Student: What is the target?

Tutor: It is a PemK family protein from Halococcus, or possibly one domain of it, and the binder is a nanobody.

Student: The target sequence is MTERPFKRGAVVWGLDPFKSAEAAEPERPFLVLSNETHPFADRQFAGVALSTTRRDDALALDPDDWAAGGLPRRSYAYPWLLVTRDHADVASVYGRLHPAVVDTVLDRLVGYLSASDADDG

The starting nanobody is QVQLQESGGGLVQAGGSLRLSCAASGSVSSIDNMGWYRQAPGKQREFVAISIKKGTNYAGSVKGRFTISRDNAKNTVYLQMNSLEPEDTAVYYCNVLVQLRFYWGQGTQVTVSA

Where do they meet?

Tutor: The site combines a target loop around L59, the nearby acids D62, D64 and D65, and a helix running from P99 to R108. The nanobody engages it mainly through CDR3 and framework residues, with help from CDR1. Numbering is sequential along each chain, with no antibody scheme. All structures and outcomes here are model predictions, plausible but unverified by measurement.

Student: With the starting design as the current lead, what follows from N to G at position 33 and R to K at position 101?

Tutor: This candidate ranks far lower. In CDR1, N33 hydrogen-bonds to the target's T104, while in CDR3, R101 forms a salt bridge with the target's D62. Glycine loses the side chain, and lysine keeps the charge with a different geometry. No reliable pose emerges, and either edit could be responsible.

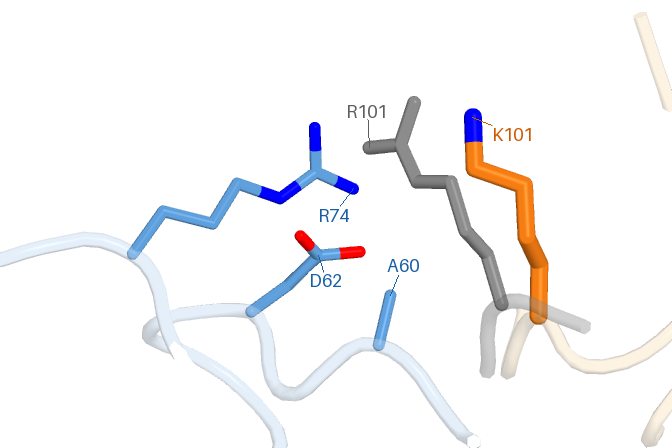
R to K at position 101 near target A60, D62 and R74, with the old side chain gray, the new one orange and target residues blue. Here and below, any dashes link polar atoms that lie close in one sampled model; the text follows the consensus of the predictions, so the two can differ.

Student: What about L to E at position 100?

Tutor: Predicted binding is much weaker. The binder's L100, in CDR3, rests against target D57, A58 and L59, and its backbone hydrogen-bonds to that of A60. The new placement is uncertain, but glutamate would bring negative charge toward an already acidic loop.

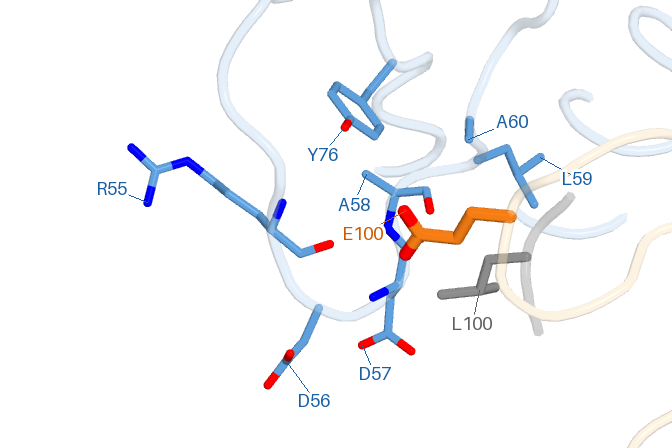
L to E at position 100, overlaid on the earlier pose by target residues R55 to A60.

Student: And L to Y at position 97?

Tutor: It ranks far below the current lead. This CDR3 leucine makes a nonpolar contact with the target's L59. The model cannot place the tyrosine candidate with confidence, perhaps because the ring fits poorly where the leucine sat.

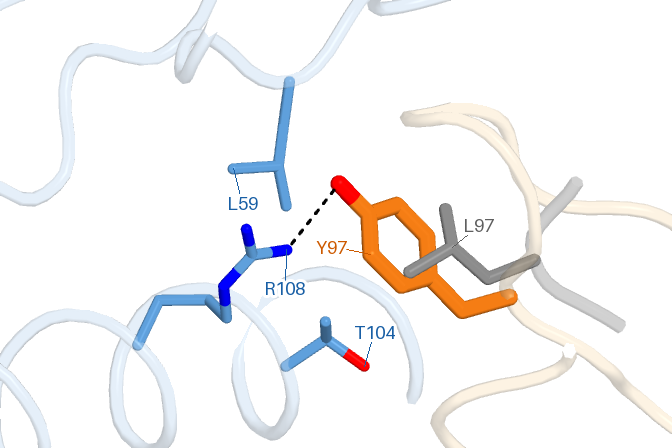
L to Y at position 97, with target L59, T104 and R108.

Student: How does I to L at position 52 fare alongside F to P at position 102?

Tutor: The pair ranks much lower. I52, in CDR2, only grazes the target's D107, whereas F102, in CDR3, nestles among target L59, D65, V101 and T104. Proline removes that ring and constrains the backbone, making it the likelier cause, though the edits are not separated and no dependable pose results.

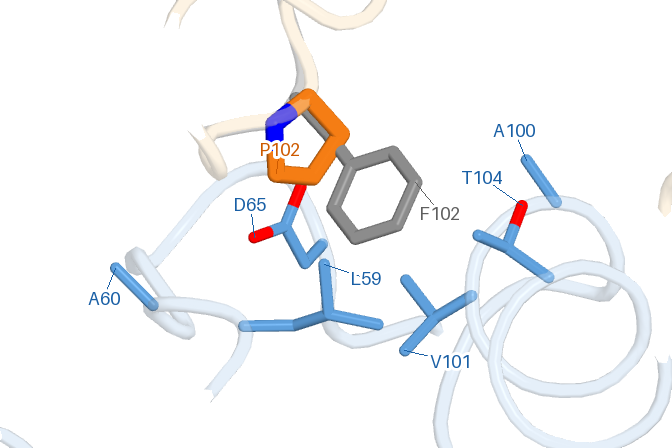
F to P at position 102, overlaid on the earlier pose near target L59, D65, V101 and T104.

Student: What does L to W at position 100 do?

Tutor: It greatly weakens predicted binding. Tryptophan is hydrophobic like leucine, but its bulk may keep CDR3 from lying close enough to pair with the backbone of target A60. The docking is too uncertain to confirm that.

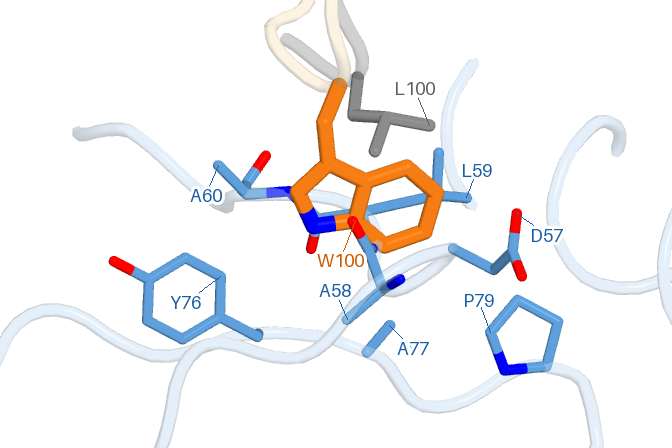
L to W at position 100, overlaid on the earlier pose near target D57, A58, L59 and A60.

Student: Suppose we take G to E at position 55 with L to N at position 100?

Tutor: That candidate ranks far lower and has no trustworthy pose. The binder's G55, in CDR2, has no consistent contact with the target, while L100 lies along the target's loop. This result alone cannot tell us which edit matters.

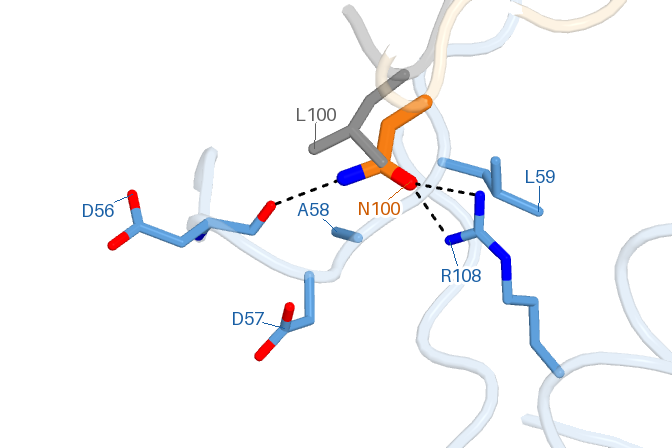
L to N at position 100, with target D56, D57, A58, L59 and R108.

Student: And L to N at position 100 by itself?

Tutor: It ranks higher and becomes the current lead. Asparagine gives up leucine's contacts with target D57 and A58 but keeps the L59 contact and the backbone bond to A60. It adds hydrogen bonds to the target's D56 backbone and to R108, and the binder's F102 now also touches target A100. A small neutral amide can both donate and accept hydrogen bonds, which seems to suit this polar spot.

The comparison also implicates G to E at position 55 in the previous result. CDR2 may need glycine's flexibility, or the added charge may be unwelcome.

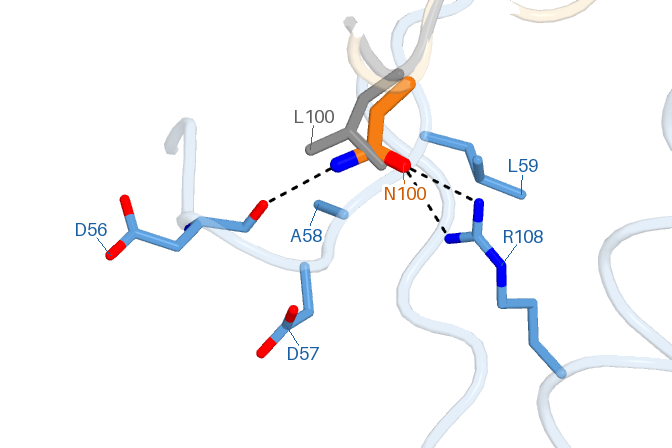
L to N at position 100, beside target residues D56 to L59 and R108.

Student: Building on N100, what comes of K to H at position 54 and N to Y at position 95?

Tutor: Predicted binding becomes far weaker. K54, in CDR2, only brushes target D107, and N95, in CDR3, only brushes target A100. Histidine largely gives up the positive charge and tyrosine adds a rigid ring, but such faint contacts do not explain why the model loses confidence in the pose.

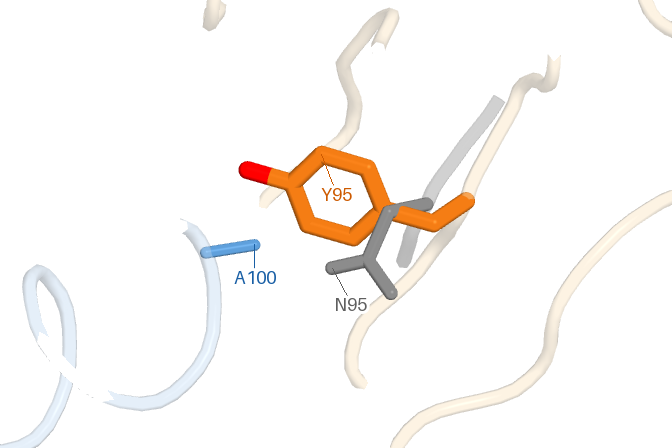
N to Y at position 95, with target A100.

Student: What about F to Y at position 102?

Tutor: The candidate ranks far lower. The binder's F102 sits among target L59, D65, A100, V101 and T104. Tyrosine adds only a hydroxyl, yet no convincing complex forms. The likely reading is a snug, largely nonpolar pocket with no room or suitable partner for that group.

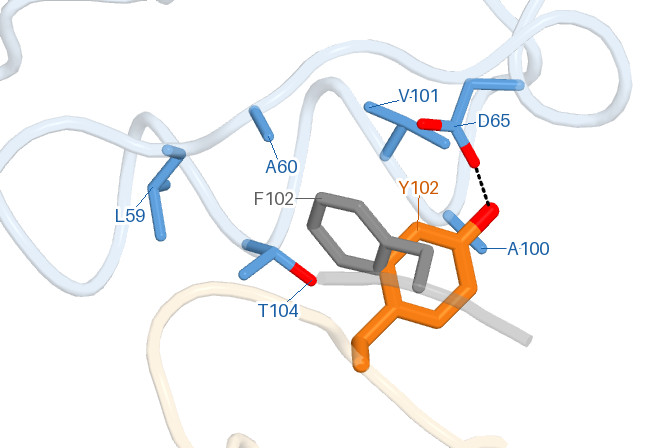
F to Y at position 102, among target L59, D65, A100, V101 and T104.

Student: And R to G at position 101?

Tutor: Much weaker binding is predicted, with no settled pose. Although the binder's R101 lies near the like-charged target R74, it forms the salt bridge to D62. Glycine removes that bridge and may loosen CDR3, so arginine appears worth any repulsion.

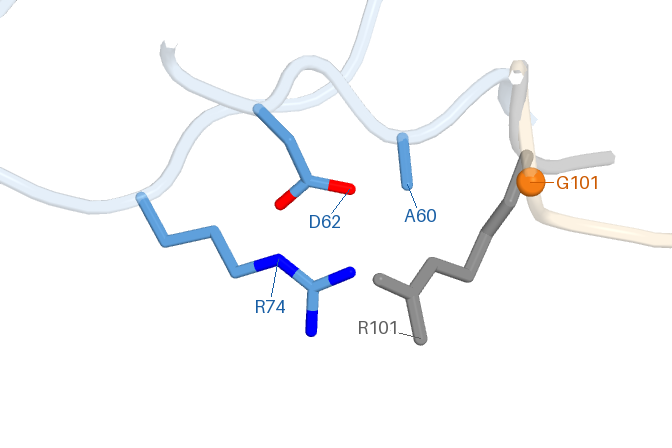
R to G at position 101, overlaid on the earlier pose near target A60, D62 and R74.

Student: How do N to V at position 95 and N to E at position 100 fare together?

Tutor: They rank far below the current lead, and the placement is unreliable. Glutamate cannot donate the hydrogen bond that N100 presumably gives the target's D56 backbone, and it brings charge near target acids. It already ranked far lower alone, so this says little about valine, which replaces a residue in marginal contact with target A100.

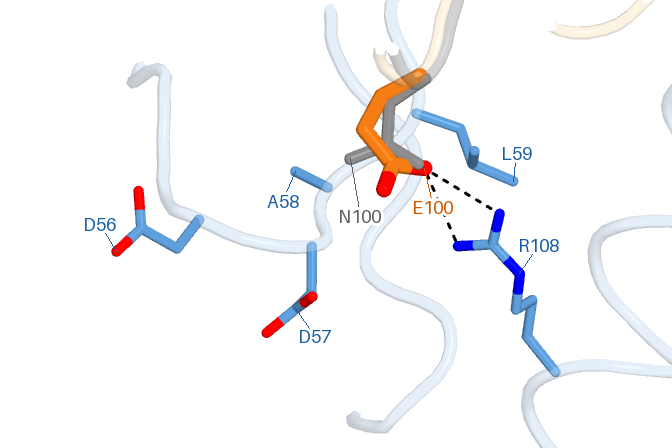
N to E at position 100, with target D56, D57, L59 and R108.

Student: What happens with K to Q at position 54 and F to L at position 102?

Tutor: Predicted binding is again much weaker. Glutamine removes a positive charge at the edge of target D107. Leucine stays nonpolar but may underfill the space between target L59 and V101 that the flat ring occupied. With paired edits and no clear pose, neither explanation is established.

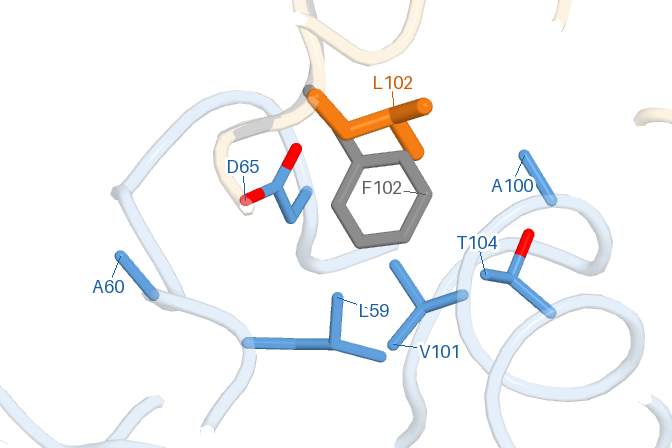
F to L at position 102, overlaid on the earlier pose near target L59, A100, V101 and T104.

Student: And L to W at position 97 with F to Y at position 102?

Tutor: This combination ranks far lower. In the current lead, L97 only skims target L59, T104 and R108, while F102 fills its pocket. Tyrosine at 102 was enough to unsettle the pose before, so we learn only that tryptophan does not compensate.

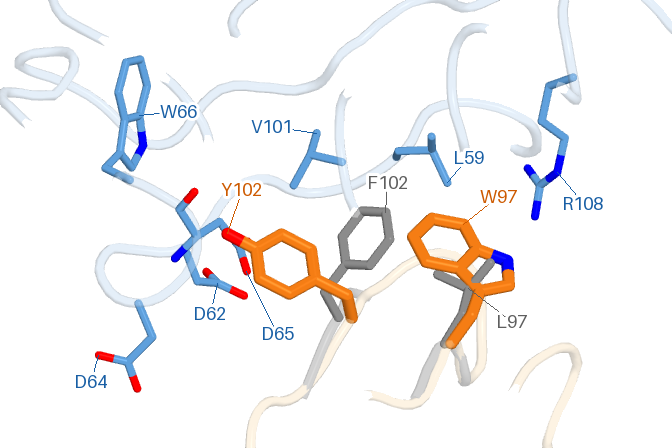
L to W at position 97 and F to Y at position 102, overlaid on the earlier pose near target L59, D65, V101 and R108.

Student: What about I to K at position 52 with N to M at position 95?

Tutor: This candidate ranks far higher and takes over as the current lead. The binder's I52 had no stable contact by this point, whereas lysine reaches target D107 and forms a salt bridge. Methionine turns a glancing contact with target A100 into real packing, plausibly because its flexible, nonpolar chain can adapt to the helix surface. The binder's Y37 loses its contact with target P99. Both edits carry forward, though their shares of the gain are unknown.

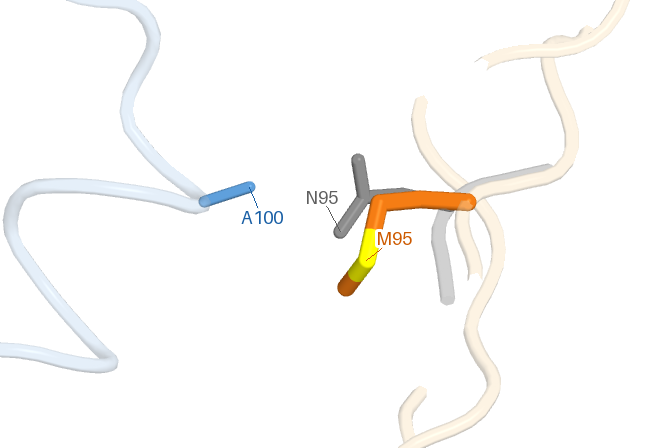
N to M at position 95, with target A100.

Student: From there, what does K to Y at position 52 do?

Tutor: It makes predicted binding far weaker. The salt bridge disappears, and tyrosine hardly reaches target D107. Since M95 is unchanged, this supports a real contribution from the lysine, probably through its charge.

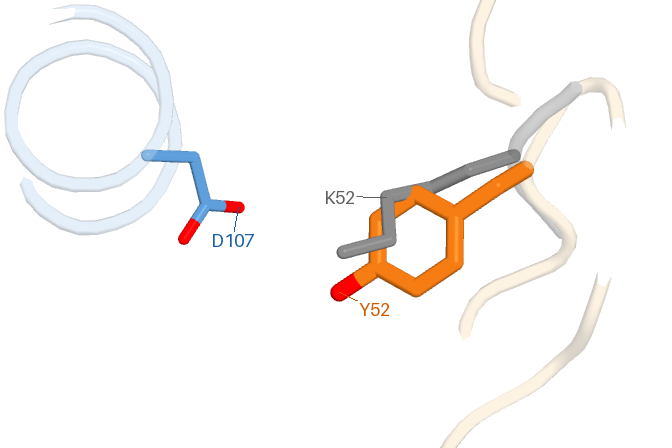
K to Y at position 52, with target D107.

Student: And L to D at position 97?

Tutor: The candidate ranks much lower, with no credible pose. L97's light contacts with target L59, T104 and R108 do not explain so large a drop. Since tyrosine also ranked far lower here, leucine's size and nonpolar character may help hold CDR3 in shape.

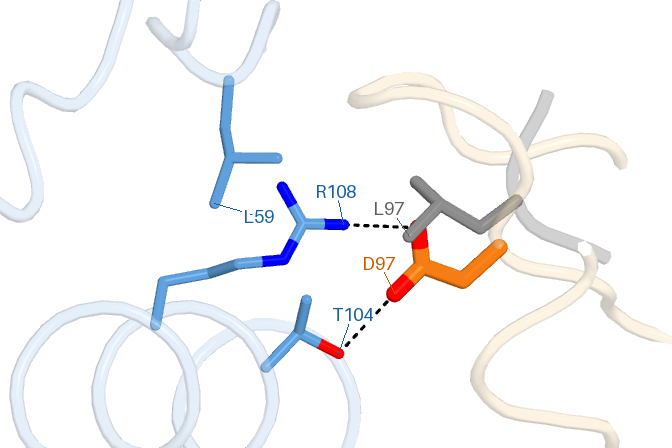
L to D at position 97, with target L59, T104 and R108.

Student: Which design is best overall?

Tutor: It combines I to K at position 52, N to M at position 95 and L to N at position 100. It ranks far higher than the start, and its interface is predicted with confidence. Its sequence is QVQLQESGGGLVQAGGSLRLSCAASGSVSSIDNMGWYRQAPGKQREFVAISKKKGTNYAGSVKGRFTISRDNAKNTVYLQMNSLEPEDTAVYYCMVLVQNRFYWGQGTQVTVSA

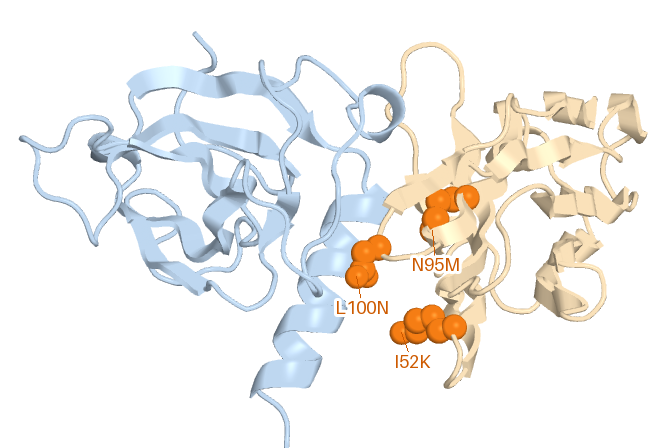
The final complex, with the target pale blue, the binder pale orange and the side chains changed from the start as orange spheres.

Student: So what does this target want from a binder?

Tutor: The predictions favor a nonpolar center with well-matched polar partners around it. On the binder, that means phenylalanine at 102 against target L59 and V101, methionine at 95 against target A100, and leucine kept at 97. Around them, a small neutral amide at 100 bonds to the target's D56 backbone and R108, while positive side chains at 52 and 101 meet target D107 and D62.

The binder's D32 also pairs with target R108, and framework Y37, Q44, R45 and W104 cover the region around target D65, R96, H98 and A100. None of these was edited, so their roles rest on modelled contacts alone.

The predictions argue against an acid or a bulky ring at 97 or 100, a hydroxyl on the ring at 102, glutamate in place of G55, and giving up the positive charge at 52 or 101.